Target, a DRBM domain-containing protein from Hydnum rufescens UP504: MSSSHPSVTKAGEHIRLLNKCLRRSKRELRWKEESIEVSAHQKSTRWQATAIVDGDPLGSGSGGQLKVAKDQAAREALIKLGIIEGPKCVTV

Starting antibody Fv: VH: QVQLLESGAELARPGASVKLSCKASGYIFAYDYIQWVRQRPGQGLEWIGAIRLSSGSARYSQKFKGKATLTADTSSSTASMQLSSLASEDSAVYYCARGLDAFAYWGQGTSVTVSS VL: DIQMTQSPSSLSASLGGKVTITCKANQDIKSYLAWYQHKPGKGPRLLIYYADYLRSGISSRFSGSGSGRDYSFSISNLEPEDAATYYCLQSFSYPRTFGGGTKLEIK

A model of the two together, with the target as the first chain:
Amino acid sequence: MSSSHPSVTKAGEHIRLLNKCLRRSKRELRWKEESIEVSAHQKSTRWQATAIVDGDPLGSGSGGQLKVAKDQAAREALIKLGIIEGPKCVTV
Amino acid sequence: QVQLLESGAELARPGASVKLSCKASGYIFAYDYIQWVRQRPGQGLEWIGAIRLSSGSARYSQKFKGKATLTADTSSSTASMQLSSLASEDSAVYYCARGLDAFAYWGQGTSVTVSS
Amino acid sequence: DIQMTQSPSSLSASLGGKVTITCKANQDIKSYLAWYQHKPGKGPRLLIYYADYLRSGISSRFSGSGSGRDYSFSISNLEPEDAATYYCLQSFSYPRTFGGGTKLEIK
Repeated sequence: MSSSHPSVTKAGEHIRLLNKCLRRSKRELRWKEESIEVSAHQKSTRWQATAIVDGDPLGSGSGGQLKVAKDQAAREALIKLGIIEGPKCVTV
Repeated sequence: QVQLLESGAELARPGASVKLSCKASGYIFAYDYIQWVRQRPGQGLEWIGAIRLSSGSARYSQKFKGKATLTADTSSSTASMQLSSLASEDSAVYYCARGLDAFAYWGQGTSVTVSS
Repeated sequence: DIQMTQSPSSLSASLGGKVTITCKANQDIKSYLAWYQHKPGKGPRLLIYYADYLRSGISSRFSGSGSGRDYSFSISNLEPEDAATYYCLQSFSYPRTFGGGTKLEIK
């Protein structure tokens, strides 16, 4: 007995939230997507994604899958937009 | 729906000060900056400085340090630039723009004329 | 400070033609470059951002390209309303710096 599948919503939650917030605010969202082969021996690929809001690159991310890289970039953008809270500084 | 409303034209004497305003409409995000840009007659665009609306933190072109003072009133979504010790070379059109890198939204400009 | 050298400073072209304007930075600006159209009595208008992204609602007759230090902007199929002064802007670092501008006349 197992759930039907991982939620697509959870796998892209920051992408979806960013899209929702920017659509409501009528702000332009574009993506820069790049792939880099990191091991020809293993044929592995690294993705880099940048979320561009009204021409401002507000978040970047990387990962083994484009969706992961984009979700990380969306999370950074959401933090900079002030929509979600970022990591807190630890007092030394 | 993002719009920038700039204050009206200014006529000033040498040595005076003026305060230009730029009111942003629409939703204001924590990252939003107001940029200030000038164009003197027959010249190109010059960057003056930038202010972050949420914090009031400002940066200035070296040329305009001591000349321009940027402030922000978060409650009214208004950025202001005060120009002090006005001289004839300060006569120009002053623009505000909204954005960090691309300056996607611009006001129509405020004319400042400094004459004896 | 990053210096932007924009060329040419002026040019004249015929309707339906194509023009290309260049901006060269004195250091790598990582595609943090935008192109603006400026007409008298109006605020500048953003056309291209992040070197080669066409802003939504801007005609596809406008295009940008380049990387590193060298960037180009082109207008194809020139129309009378394209007469304006065009500027590049770098935003890789503070202070932000504009190119010197290119005045385009349509003859």

The site spanned helix residues R24, S25, K80 and L81, strand residues R30–K32, I52 and D56–L58, and loop residues K26–E28, D54, G55, G82 and I83. Target residues carry no prefix, while H: and L: mark the binder's heavy and light chains, each numbered sequentially. At the start, CDR-H1 lay against R27 and L81, CDR-H3 ran along D54–P57, and CDR-L2 covered E28, R30–K32 and I52. All structures and binding outcomes here were computed, not measured.

Step 1. Consider H:A30E, H:L100H, L:Y50D and L:Y53W, which together worsened predicted binding. In CDR-L2, L:D50 formed a salt bridge with K32 but gave up the tyrosine's packing on K32, I52 and P57. L:W53 lay along R30–K32, losing I52 and a hydrogen bond to the W31 backbone. L:Y49 also let go of E28, and L:Y32 of P57. Both heavy-chain positions kept their backbone bonds, so the cost probably lay in the light chain.

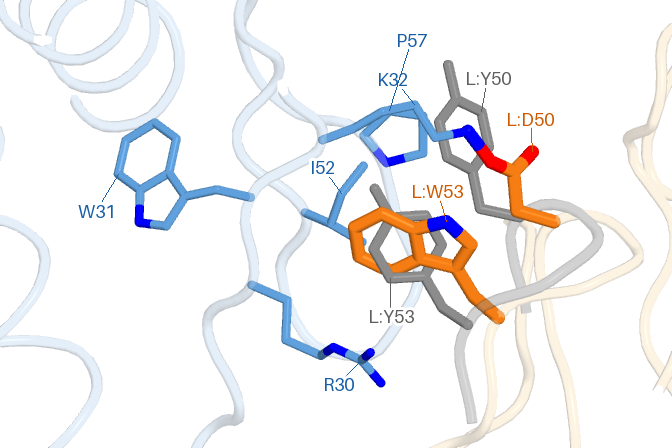
L:Y53W and L:Y50D beside R30, W31, K32, I52 and P57, with old side chains gray, new ones orange and target residues blue. Only one of the repeated predictions is pictured each time, with dashes for its possible hydrogen bonds; a bond that most other predictions lack is treated as absent in the text.

Step 2. H:Y105H with L:Y32F, compared with the running best (still the start), was predicted to reduce affinity. The histidine in CDR-H3 kept the hydrogen bond to D54 but no longer packed against it, while L:F32 in CDR-L1 still met P57. The smaller ring at H:105 may have covered D54 less well, though neither mutation was tried alone.

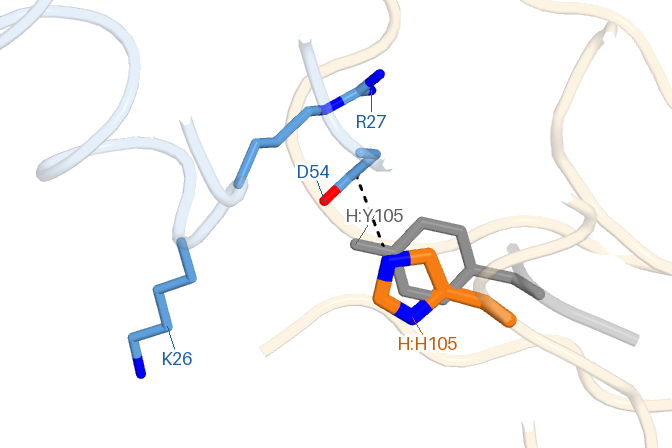
H:Y105H with target residues K26, R27 and D54.

Step 3. For H:D101E, H:A102G, L:Y32L and L:Y53P, the computed binding call was much weaker, and the complex could not be placed reliably. H:D101 and H:A102 had made backbone hydrogen bonds to D56, L:Y32 had touched P57, and L:Y53 had covered R30 and I52. Glycine may have loosened CDR-H3, and proline may have bent CDR-L2 while removing its ring contacts.

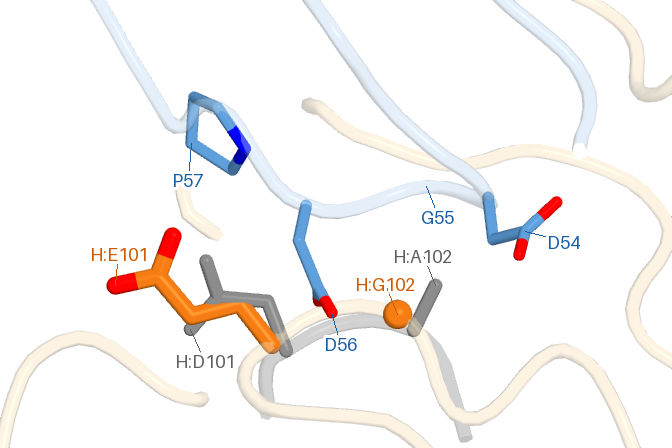
H:D101E and H:A102G beside target residues D54–P57.

Step 4. Consider H:S55N with L:Y50Q, which improved modelled binding and became the running best. H:55, in CDR-H2, had no lasting contact with the target before or after. L:Q50 stayed on P57 but dropped the tyrosine's contacts with K32 and I52. These contacts did not explain the gain.

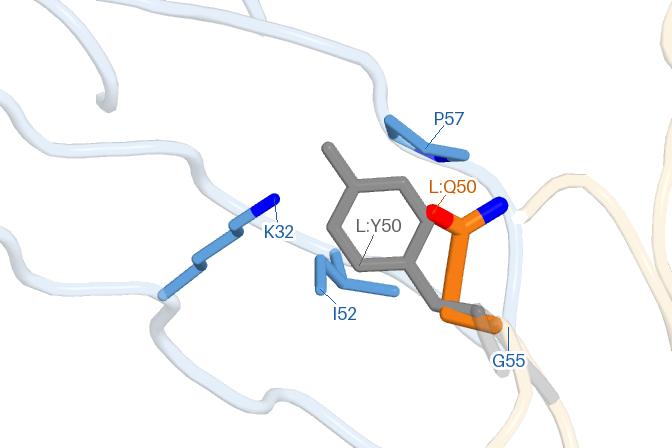
L:Y50Q with target residues K32, I52, G55 and P57.

Step 5. H:Y27W with H:D32W, compared with the running best, was predicted to reduce affinity sharply. No dependable bound structure emerged. Both CDR-H1 residues had held R27, H:Y27 through a backbone hydrogen bond and H:D32 through a salt bridge. Tryptophan at H:32 removed the arginine's countercharge, and the two bulky rings may also have crowded the loop.

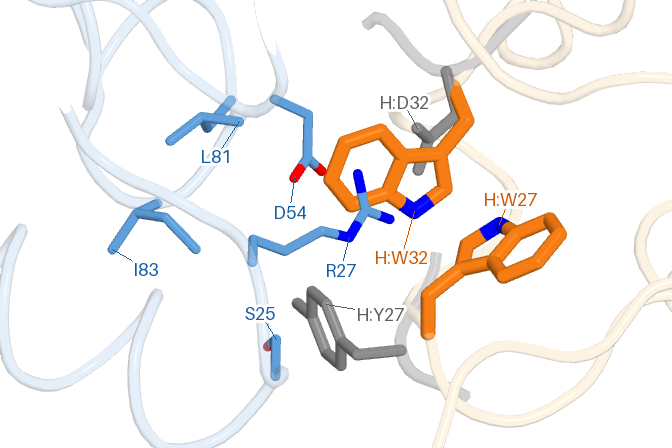
H:D32W and H:Y27W laid onto the earlier design's pose, near S25, R27, D54, L81 and I83.

Step 6. For H:A30P with L:S56A, the computed binding call was improved, and both were carried forward. Proline, which has no amide hydrogen, lost the backbone bond to L81 and rested on G82, while neighbouring H:Y31 gained a hydrogen bond to D56. L:A56 kept the backbone bond to E28, which needed no serine hydroxyl. Proline may have stiffened CDR-H1 in a shape that aimed H:Y31 at D56, but its effect was not isolated.

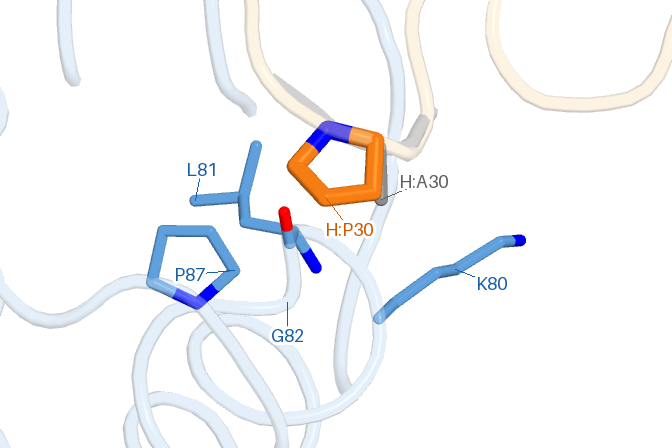
H:A30P with target residues K80, L81, G82 and P87.

Step 7. Consider H:F29M, H:R52Y, L:Q50Y and L:Y53R, which greatly worsened predicted binding and left the pose uncertain. H:F29 had sat among S25, R27, L81 and I83, whereas H:R52 had only grazed K80. L:Q50, on P57, reverted to its starting tyrosine. Arginine at L:53 put a positive charge where a ring had covered R30 and I52, so repulsion from R30 was one plausible cause.

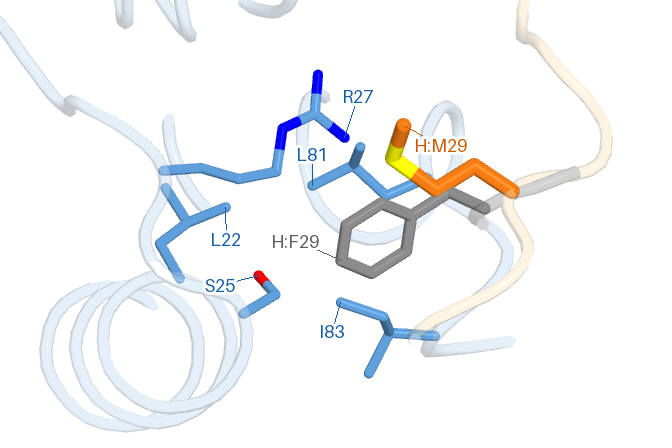
H:F29M among target residues L22, S25, R27, L81 and I83.

Step 8. H:I28V, H:F29L, H:Y31L and L:L54K, set against the running best, were predicted to lower affinity. H:V28 lost a faint contact with R27, and H:L29 reached only L81. H:L31 kept L58 and traded L81 for K80, but had no hydroxyl to offer D56. H:Y27 also lost its backbone bond to R27. Since L:K54 retained its backbone bond to R30, shrinking several CDR-H1 side chains at once seemed the likelier cause.

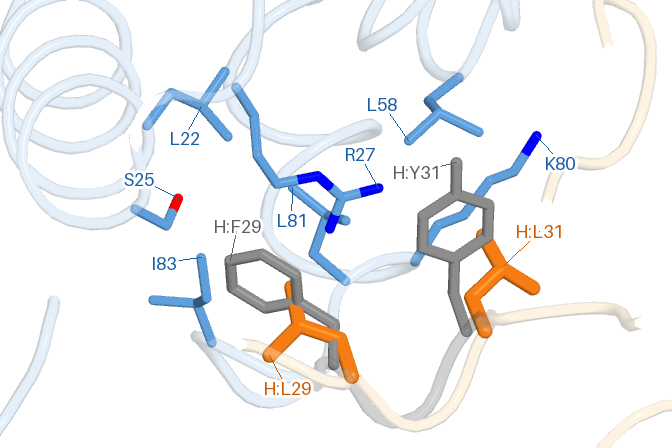
H:F29L and H:Y31L with target residues including S25, R27, L58, K80 and L81.

Step 9. For L:Y32I, L:Y49W, L:Y53S and L:R55H, the computed binding call was much weaker, with no trustworthy placement. Framework residue L:Y49 had hydrogen-bonded to E28 and lain against E28, R30, I52 and G55. L:Y53 had shared R30 and I52, L:Y32 had covered P57, and L:R55 had just brushed E28. Replacing the tyrosines together probably broke up the aromatic surface that fitted the target's strands.

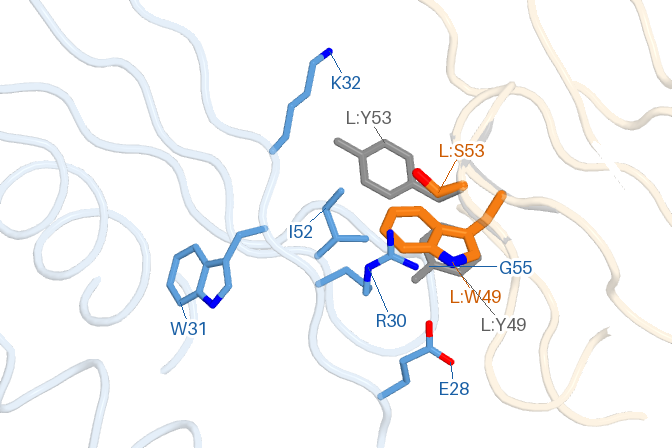
L:Y49W and L:Y53S laid onto the earlier design's pose, near E28, R30–K32, I52 and G55.

Step 10. Consider H:P30V with H:Y31H, which worsened modelled binding. Valine restored the backbone bond to L81 and stayed on G82, and H:D101 picked up P57. Histidine still lay against L58 and L81 but made no hydrogen bond to D56, probably for lack of reach. That loss, or the loss of proline's rigidity, apparently outweighed the added contacts.

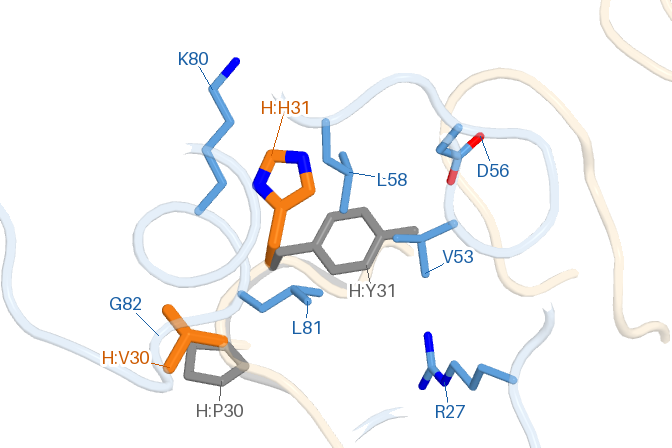
H:Y31H and H:P30V with target residues including D56, L58, L81 and G82.

Step 11. H:D32N, H:L100W, L:L54P and L:A56S, compared with the running best, were predicted to cut affinity severely. The bound arrangement was unresolved. Neutral asparagine could not replace the salt bridge from H:D32 to R27. The other positions had made backbone bonds, H:L100 to D56, L:L54 to R30 and L:A56 to E28. Serine had supported the last of these before, but proline may have disrupted the bond to R30.

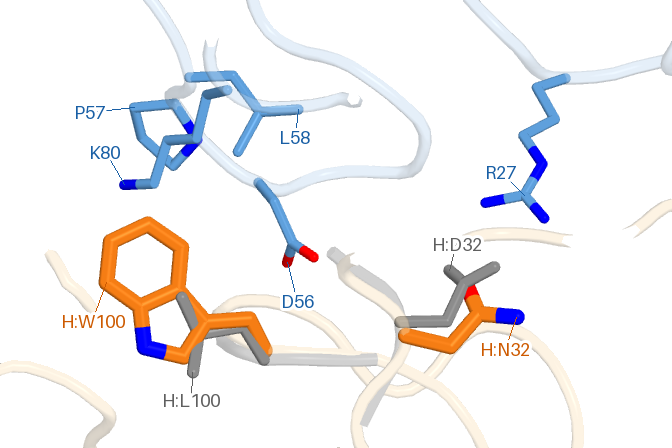
H:L100W and H:D32N laid onto the earlier design's pose, near R27, D56–L58 and K80.

Step 12. For H:F29K with L:Y53F, the computed binding call was much weaker. The binder shifted on the target, and lysine kept only L81 of the phenylalanine's partners. H:Y27 lost its bond to R27, and H:Y31 lost both its bond to D56 and its packing on L81. L:F53 still covered R30 and I52 and added W31 and K32. Suspicion therefore fell on the lysine, a positive charge in a largely nonpolar pocket beside R27.

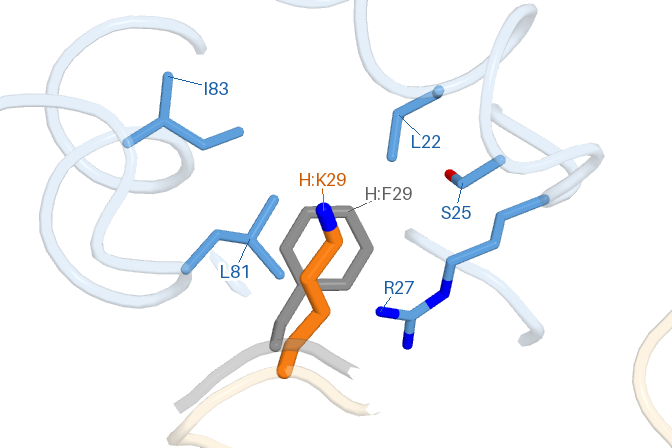
H:F29K among target residues L22, S25, R27, L81 and I83.

Step 13. Consider H:F29L, H:R52K, H:S57N and H:D101N, which improved predicted binding and became the running best. H:N101 kept the backbone bond to D56, shed the like-charge pairing with it, and packed on D56 and P57. Leucine held R27 and L81 but not S25 or I83, while H:Y27 gained R24. In CDR-H2, neither H:K52 nor H:N57 made a steady contact. Relief of repulsion at D56 was the most plausible gain, though it was not tested separately.

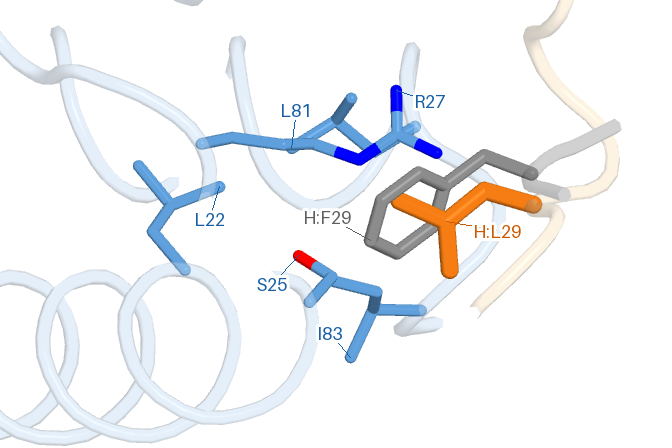
H:F29L among target residues L22, S25, R27, L81 and I83.

Step 14. H:L29F with H:G99S, compared with the running best, was predicted to leave affinity about the same, and the pair was not kept. The restored ring added L22, S25 and I83, but H:Y27 lost R24. H:99 only skimmed D56 as either residue. The pocket seemed to accept leucine and phenylalanine about equally, suggesting that H:F29L alone had decided neither step 8 nor step 13.

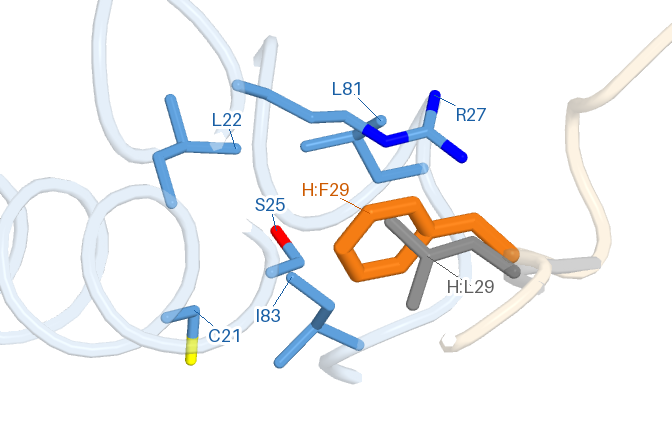
H:L29F among target residues C21, L22, S25, R27, L81 and I83.

Step 15. For H:N101H with L:Y53L, the computed binding call was weaker. Histidine reproduced the asparagine's contacts with D56 and P57, and H:R98 gained a salt bridge with D54. L:L53 kept R30 but no longer reached I52. That lost packing was the most visible cost, although a poorer fit of histidine could not be excluded.

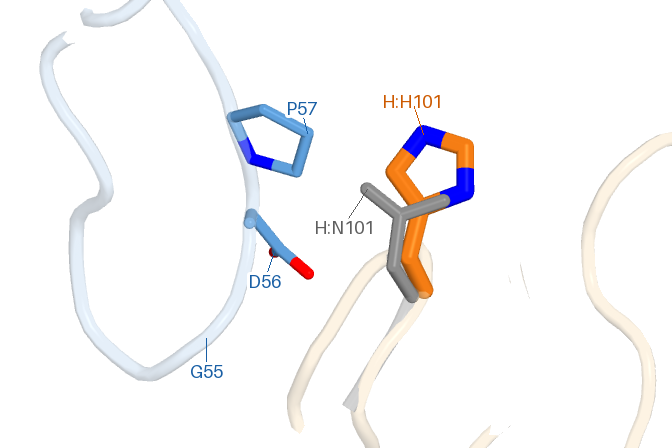
H:N101H with target residues G55, D56 and P57.

The overall best was the design from step 13, predicted to bind far better than the start. It carried H:F29L, H:A30P, H:R52K, H:S55N, H:S57N, H:D101N, L:Y50Q and L:S56A.

Final sequence: VH: QVQLLESGAELARPGASVKLSCKASGYILPYDYIQWVRQRPGQGLEWIGAIKLSNGNARYSQKFKGKATLTADTSSSTASMQLSSLASEDSAVYYCARGLNAFAYWGQGTSVTVSS VL: DIQMTQSPSSLSASLGGKVTITCKANQDIKSYLAWYQHKPGKGPRLLIYQADYLRAGISSRFSGSGSGRDYSFSISNLEPEDAATYYCLQSFSYPRTFGGGTKLEIK

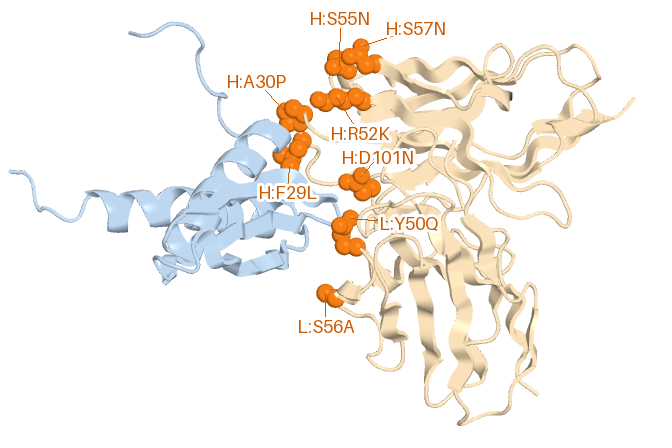
The whole final complex, with the target pale blue, the binder pale orange and side chains that differ from the start as orange spheres.

Because mutations came in groups, the preferences at single positions remained inferences. In CDR-H1, the predictions favored leucine or phenylalanine at H:29 against R27 and L81, proline at H:30 on G82, tyrosine at H:31 reaching D56, and aspartate at H:32 paired with R27. In CDR-H3, they favored backbone bonds from H:100–102 to D56, a neutral asparagine at H:101, and tyrosine at H:105 on D54. On the light chain, they favored tyrosines at L:49 and L:53 over R30 and I52, tyrosine at L:32 and glutamine at L:50 by P57, and intact backbone bonds from L:54 and L:56.

The predictions argued against positive charges at H:29 or L:53 beside the target's arginines, an acid facing D56, loss of the charge at H:32, and prolines in CDR-L2. They also disfavored trading a tyrosine's packing or hydrogen bond for a new polar contact elsewhere.